User: The target is the ribonuclease P protein component from Phaeodactylibacter.

Target sequence: MKPKKKFLKAERLKSRKAIERLFSGKSPSFAQYPVRLIFRESEERGELPVRVTVSVPKRKFPKATDRNRIRRQVREAWRLNKHRLYQKLPSDTAGYDFVLLYVAREPLPFAHIEQSVQIMIRRFLKKQRPANPSA

Starting minibinder: GEKEAKRLFKIFVNFLKIMAKKSPEYADLYKELSELYEKKDYKKMLKVIEESDDEYAQLFEDLFKDEINKALQ

A model of the two together, with the target as the first chain:
């Protein structure tokens, strides 16, 4: 059977309540050019520890083909690197909802986007560490 | 319907109220969208959001524009 093009629900942030909570006022964010991460703990853990959506602004990229290419690049960077995050999150945590917002004014090479996502993951994990983690 | 568009726009207006306390750059956007919300001019609200350079406005548009357009038909 051939895989469908549809996004798997477990990989995408699609819950309307979770998305609306991002606008409730207390969602931390930081930039890791060319992306900005906006994130919040989930109310309920899904099948995966992190649900993600990627946003590319129409104002900066009026051509849909450019936006779709950038979305695919950011999603691919996440898919290739999400294991670095998942290996460090306990299986019993609430989980997280992520938005990756593309903030550059031009398309960038995949290598730049992937490096940014890798660094973003390391920075996110550093922010979530307890003050005295015992191995 | 109009009720769903009203609900989504209220979420964003309330968000902008919070952001305006943190940063003066949000004060003008909050004032403009709040005034349009009270007038129920949802089509103009969406246009203002679409034309905004603000990253959260761009995010709101990307997440909710299709649902809002469907609700306003």
């Amino acid at each position: 059977m051939k895989p469908k093009k549809k996004f798997l629900k477990a990989e995408r942030l699609k819950s309307r309540k979770a998305i609306e909570r991002l606008f409730s006022g207390k969602s931390p964010s930081f930039a890791q050019y060319p992306v900005r991460l906006i994130f919040r703990e989930s109310e309920e853990r899904g099948e995966l520890p992190v649900r993600v959506t990627v946003s590319v602004p129409k104002r900066k990229f009026p051509k849909a083909t450019d936006r779709n290419r950038i979305r695919r690049q950011v999603r691919e960077a996440w898919r290739l690197n999400k294991h670095r995050l998942y290996q460090k999150l306990p299986s019993d945590t609430a989980g997280y909802d992520f938005v990756l917002l593309y903030v550059a004014r031009e398309p960038l090479p995949f290598a730049h986007i992937e490096q940014s996502v890798q660094i973003m993951i390391r920075r996110f994990l550093k922010k979530q560490r307890p003050a005295n983690p015992s191995a | 319907g109009e009720k769903e568009a009203k609900r989504l726009f209220k979420i964003f207006v309330n968000f902008l109220k919070i952001m305006a306390k943190k940063s003066p750059e949000y004060a003008d956007l909050y004032k403009e969208l709040s005034e349009l919300y009270e007038k129920k001019d949802y089509k103009k609200m969406l246009k203002v959001i679409e034309e905004s350079d603000d990253e959260y406005a761009q995010l709101f548009e990307d997440l909710f524009k299709d649902e809002i357009n469907k609700a306003l038909q």

Model: All structures and binding effects here are predicted, not measured.

User: The first trial mutates the binder with Ile18→Leu, Phe64→Leu and Lys65→Ala. Ile18 touches target Gly25, Phe64 rests on target Ile19, Glu20 and Phe23, and Lys65 sits near target Lys58. What happens?

Model: Predicted binding is essentially unchanged, so the starting design remains the template. Leu18 only grazes the target, Leu64 keeps just Ile19, and Ala65 has no lasting contact. Relieved charge repulsion may offset the thinner packing.

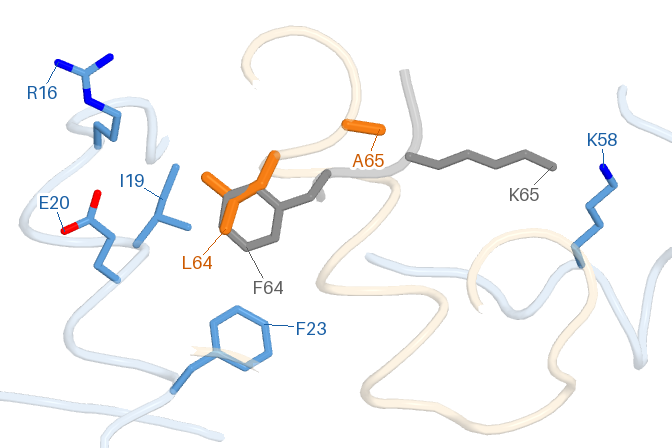
Phe64→Leu and Lys65→Ala near target Ile19, Phe23 and Lys58, with old side chains gray, new ones orange and target residues blue. Throughout, dashed lines are the polar contacts of just the one model drawn; the text counts only contacts that most of the models share.

User: What about Ile11→Lys, Lys65→Asp and Glu67→Asn? Ile11 lies against target Glu20, Lys65 neighbors target Lys58, and Glu67 salt-bridges target Arg16.

Model: This is a much poorer predicted binder, with no reliable placement. Lost packing and a lost salt bridge could both contribute.

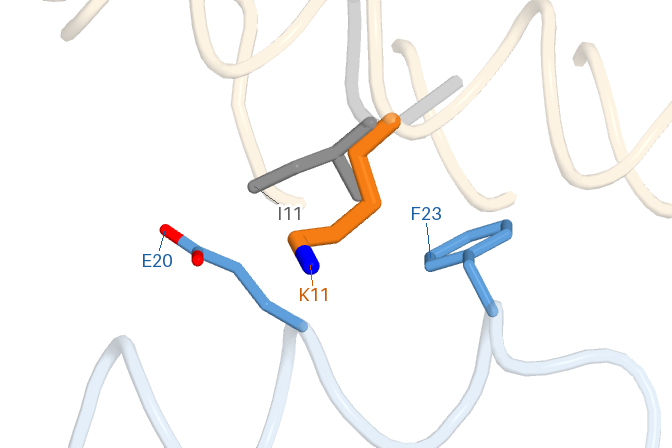
Ile11→Lys beside target Glu20 and Phe23.

User: Next come Glu51→Gln, Asp62→His and Phe64→Tyr. Glu51 makes a backbone hydrogen bond with target Arg59, Asp62 engages target Ser55 and Arg71, and Phe64 covers the target's Ile19–Phe23 patch.

Model: The variant underperforms badly in silico, and its position is uncertain. Histidine cannot reproduce Asp62's salt bridge to Arg71, one plausible cause.

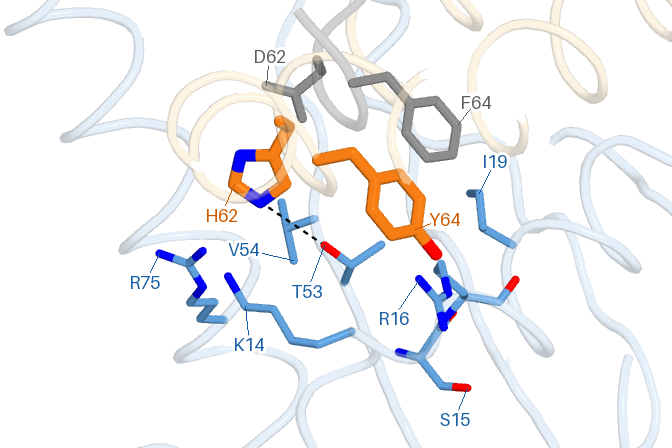
Phe64→Tyr and Asp62→His near target Arg16, Ile19 and Thr53.

User: And Asp53→Leu with Glu61→Lys? Loop residue Asp53 pairs with target Arg59, while Glu61 brushes target Lys58.

Model: It is predicted to bind far more weakly, without a dependable docking. Both mutations remove negative charge beside a basic target loop, probably costing attraction.

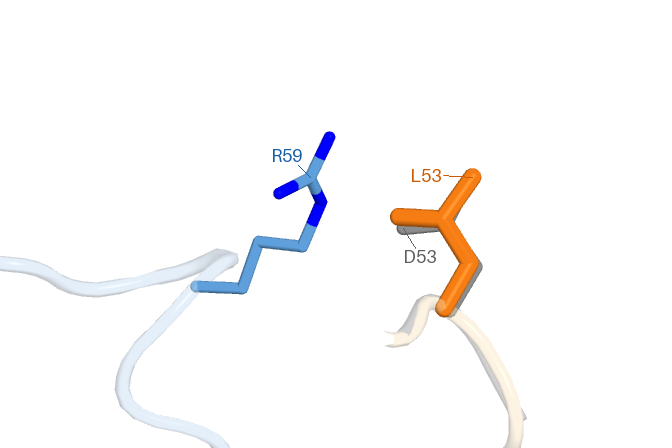
Asp53→Leu, overlaid on the template's pose, beside target Arg59.

User: How do Glu4→Gln, Glu55→Val and Phe60→Lys fare? Glu4 pairs with target Arg16, Glu55 contacts target Arg36 and Leu101, and Phe60 meets target Phe23.

Model: They give a far poorer predicted binder with no clear binding mode. Removing acids while putting a charge against hydrophobic Phe23 is probably too costly.

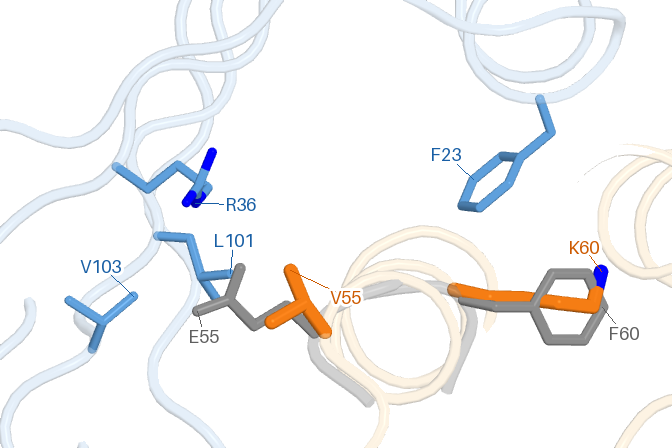
Glu55→Val and Phe60→Lys near target Phe23, Arg36 and Leu101.

User: Consider Lys10→Gly and Tyr56→Asp. Lys10 has no stable target contact, and Tyr56, in the fourth helix, leans on target Ile38.

Model: This pair outperforms the template in silico and replaces it. Gly10 stays out of contact and Asp56 just grazes target Phe23. Binder Met19 now meets target Lys26, but Glu4's salt bridge and some Leu59 and Leu63 packing disappear. These contacts hardly explain the gain, though a more negative binder may suit this basic target.

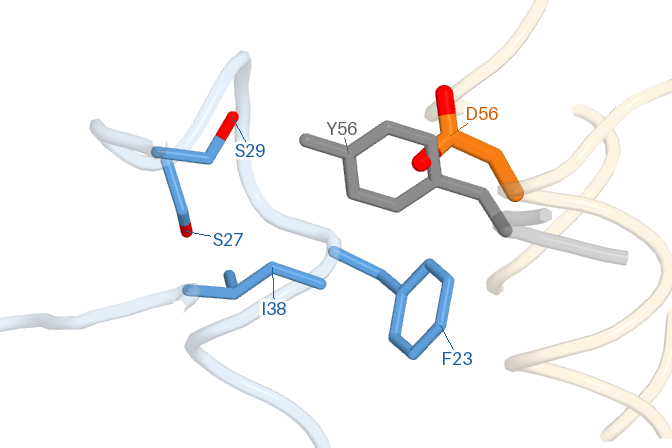
Tyr56→Asp near target Phe23 and Ile38.

User: What follows from Glu51→Asn, Glu55→Asp and Glu67→Ser? The old residues engage target Arg59, Arg36 and Arg16, respectively.

Model: The variant is predicted to bind more weakly. Asn51 preserves the backbone hydrogen bond, Asp55 switches to target Lys60, and binder Asp56 takes over Arg36. Ser67 lets go of Arg16, a likely cost.

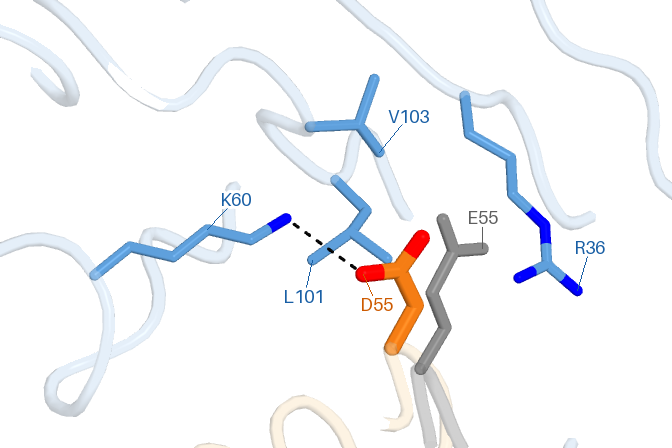
Glu55→Asp among target Arg36, Lys60 and Leu101.

User: Now take Phe15→Arg, Phe64→Leu and Lys65→Ile. Phe15 lies on target Phe23 and Gly25, Phe64 on the Ile19–Phe23 patch, and Lys65 is now near target Arg67 and Arg71.

Model: In silico, it underperforms by a wide margin. Leu64 keeps its partners and Ile65 has none. Arg15 still touches Phe23 and hydrogen-bonds to Gly25's backbone, but binder Phe12 loses Phe23. Since Leu64 was tolerated earlier, the charge at 15 is the likelier problem.

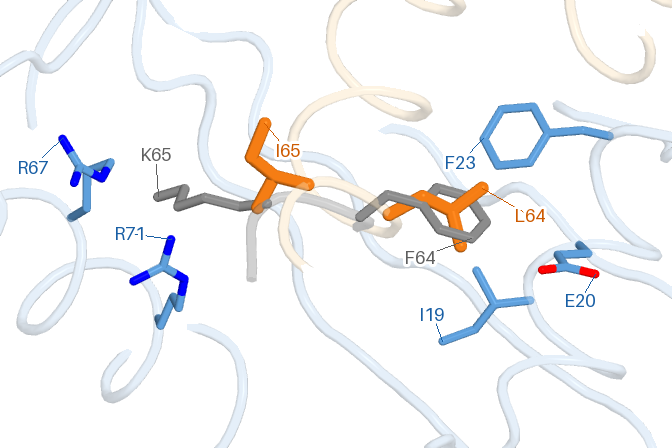
Phe64→Leu and Lys65→Ile near target Ile19, Phe23, Arg67 and Arg71.

User: What of Met19→Trp, Leu59→Tyr and Glu67→Gln? They replace residues touching target Lys26, Phe23 and Arg16, respectively.

Model: The result is a much poorer predicted binder that cannot be placed confidently. The larger rings may crowd the interface, and glutamine cannot form a salt bridge.

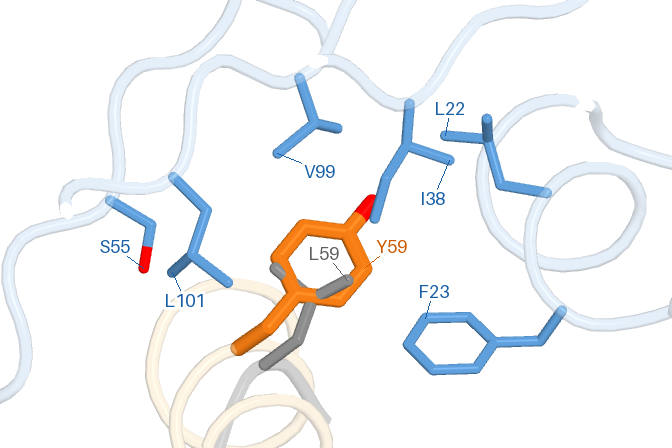
Leu59→Tyr among target Phe23, Ile38 and Val99.

User: Then Glu25→Ile, Lys65→Gln and Glu67→Asp? Glu25 has no regular partner, Lys65 faces target Arg67 and Arg71, and Glu67 both packs and pairs with target Arg16.

Model: This one underperforms in silico. Ile25 makes no steady contact and Gln65 skims target Lys58. Asp67 keeps the salt bridge but not the packing, so glutamate's length may matter, as may the charge lost at 25.

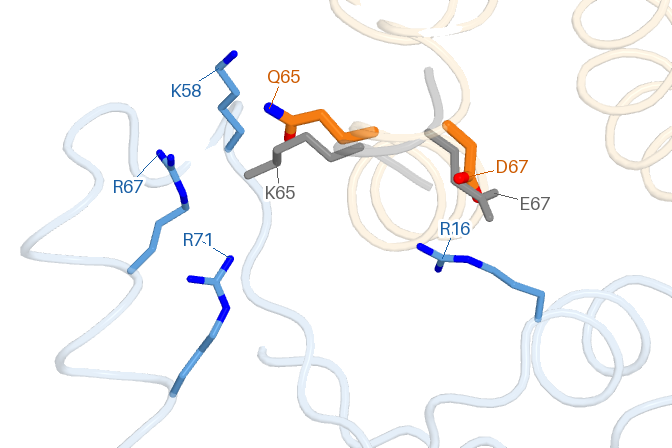
Glu67→Asp and Lys65→Gln near target Arg16, Lys58, Arg67 and Arg71.

User: How about Glu50→Lys and Leu63→Phe? Glu50 lightly touches target Arg59, and Leu63 sits on target Ile19.

Model: Predicted binding is much weaker. Phe63 adds target Phe23, Thr53 and Val99, yet binder Phe15 loses target Gly25. The ring may shift the fit, or Lys50, still grazing Arg59, may be repelled.

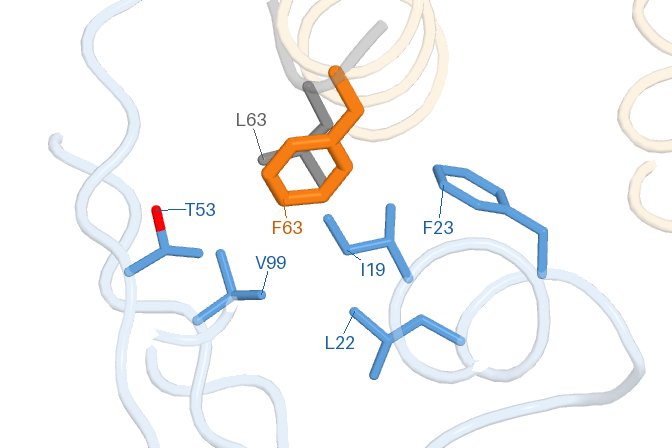
Leu63→Phe among target Ile19, Phe23, Thr53 and Val99.

User: In the first helix, what do Ile11→Thr, Phe15→Val and Ile18→Ala do? The old residues lie along target Glu20, Phe23, Ser24 and Gly25.

Model: They underperform heavily in silico, leaving the binding mode unresolved. Shrinking all three probably strips away too much hydrophobic surface.

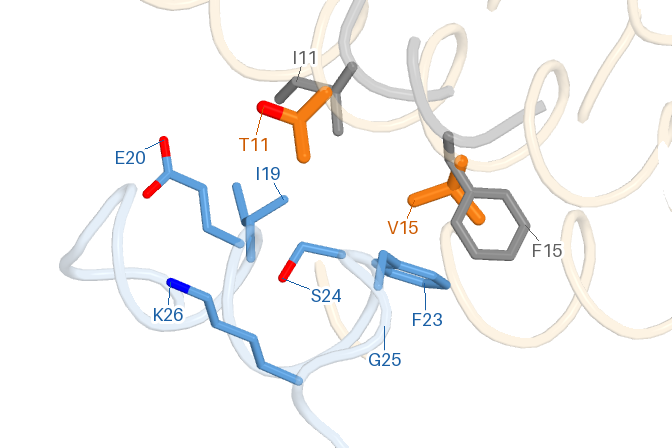
Ile11→Thr and Phe15→Val near target Glu20, Phe23 and Gly25.

User: Next are Ile49→Met, Glu51→Asn and Glu61→Leu. Ile49 has no consistent target contact, Glu51 hydrogen-bonds to target Arg59, and Glu61 skirts target Lys58.

Model: This is a better predicted binder and becomes the template. Asn51 retains the backbone bond, while Met49 and Leu61 hold no steady contact. Binder Gln58 gains packing on Arg59, and Lys65 is no longer close to target Arg67. A subtle repositioning may help, but no single mutation can be credited.

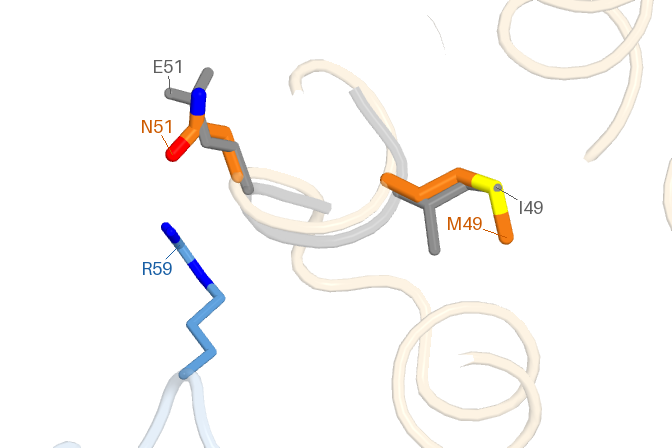
Glu51→Asn and Ile49→Met, shown with target Arg59.

User: What about Asp53→Tyr, Phe60→Val and Glu67→Gln? Asp53 pairs with target Arg59, Phe60 meets target Phe23, and Glu67 holds target Arg16.

Model: Far weaker binding is predicted, with no trustworthy placement. Losing salt bridges and aromatic packing together is the likely reason.

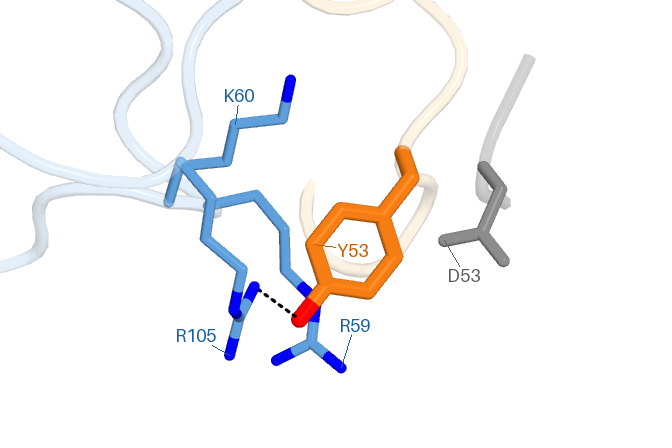
Asp53→Tyr near target Arg59, Lys60 and Arg105.

User: And Phe12→Ile, Phe64→Lys and Lys65→Leu? Both phenylalanines contact target Phe23, and Lys65 sits near target Arg71.

Model: It is a far poorer predicted binder, and its docking is uncertain. A smaller residue at 12 and a charge at 64 probably undermine the cluster around Phe23.

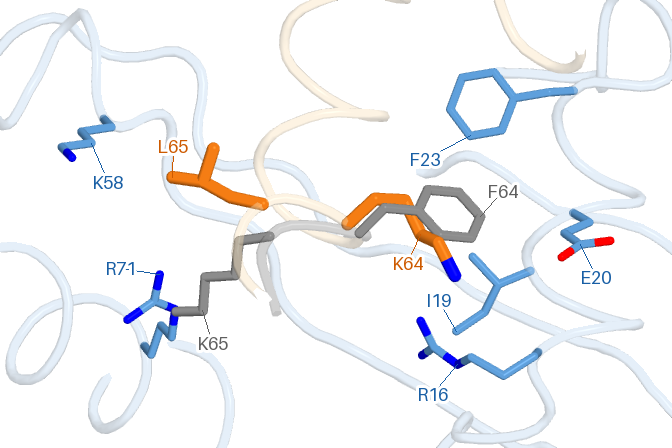
Phe64→Lys and Lys65→Leu, overlaid on the template's pose, near target Ile19, Phe23 and Arg71.

User: How do Phe64→Arg and Lys65→Asp compare? Phe64 spans target Ile19, Glu20 and Phe23, while Lys65 neighbors target Arg71.

Model: The pair underperforms sharply in silico. Arg64 salt-bridges Glu20 but abandons Ile19 and Phe23, and Asp65 finds no partner. The new ion pair apparently cannot replace hydrophobic packing.

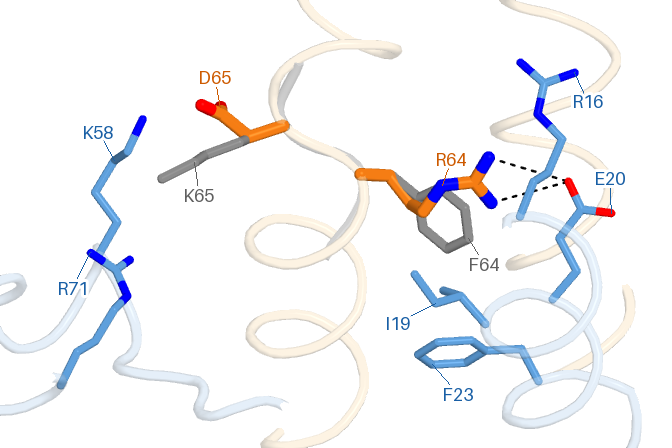
Phe64→Arg and Lys65→Asp near target Ile19, Glu20, Phe23 and Arg71.

User: What about Phe12→Tyr and Ser52→Ala? Phe12 rests on target Phe23, and loop residue Ser52 brushes target Arg59.

Model: The variant performs about equally in silico, so the template stays. Both contacts persist, probably because tyrosine keeps the ring and position 52 contributes little.

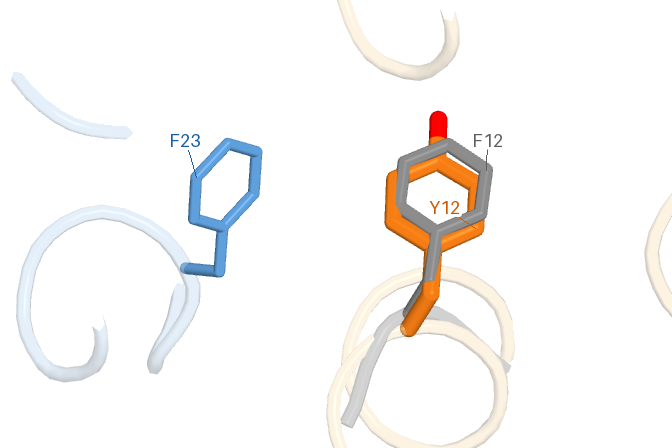
Phe12→Tyr beside target Phe23.

User: Which design is best overall?

Model: The one carrying Lys10→Gly, Tyr56→Asp, Ile49→Met, Glu51→Asn and Glu61→Leu. It is a far better predicted binder than the start, with a confidently modelled interface.

Its sequence: GEKEAKRLFGIFVNFLKIMAKKSPEYADLYKELSELYEKKDYKKMLKVMENSDDEDAQLFLDLFKDEINKALQ

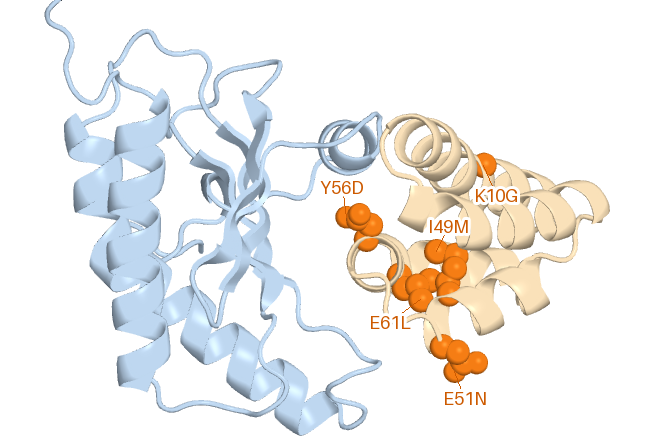
The final complex, with the target pale blue, the binder pale orange and side chains differing from the start as orange spheres.

User: What does this target want from a binder?

Model: The predictions favor hydrophobic cover over target Ile19, Glu20, Phe23 and Gly25, supplied by binder Ile11, Phe12, Phe15, Leu59, Phe60, Leu63 and Phe64. Tyrosine at 12 and leucine at 64 appear tolerable.

Around that patch, they favor acids facing target arginines: Asp53 to Arg59, Glu55 to Arg36, Asp62 to Arg71 and Glu67 to Arg16. Position 51's backbone hydrogen bond survives with glutamate or asparagine.

They disfavor charges within the hydrophobic cluster, shrinking the first helix's contact face, removing those acids and possibly added bulk at 59 or 63. Because mutations always come in groups here, these preferences are inferences from the combined outcomes.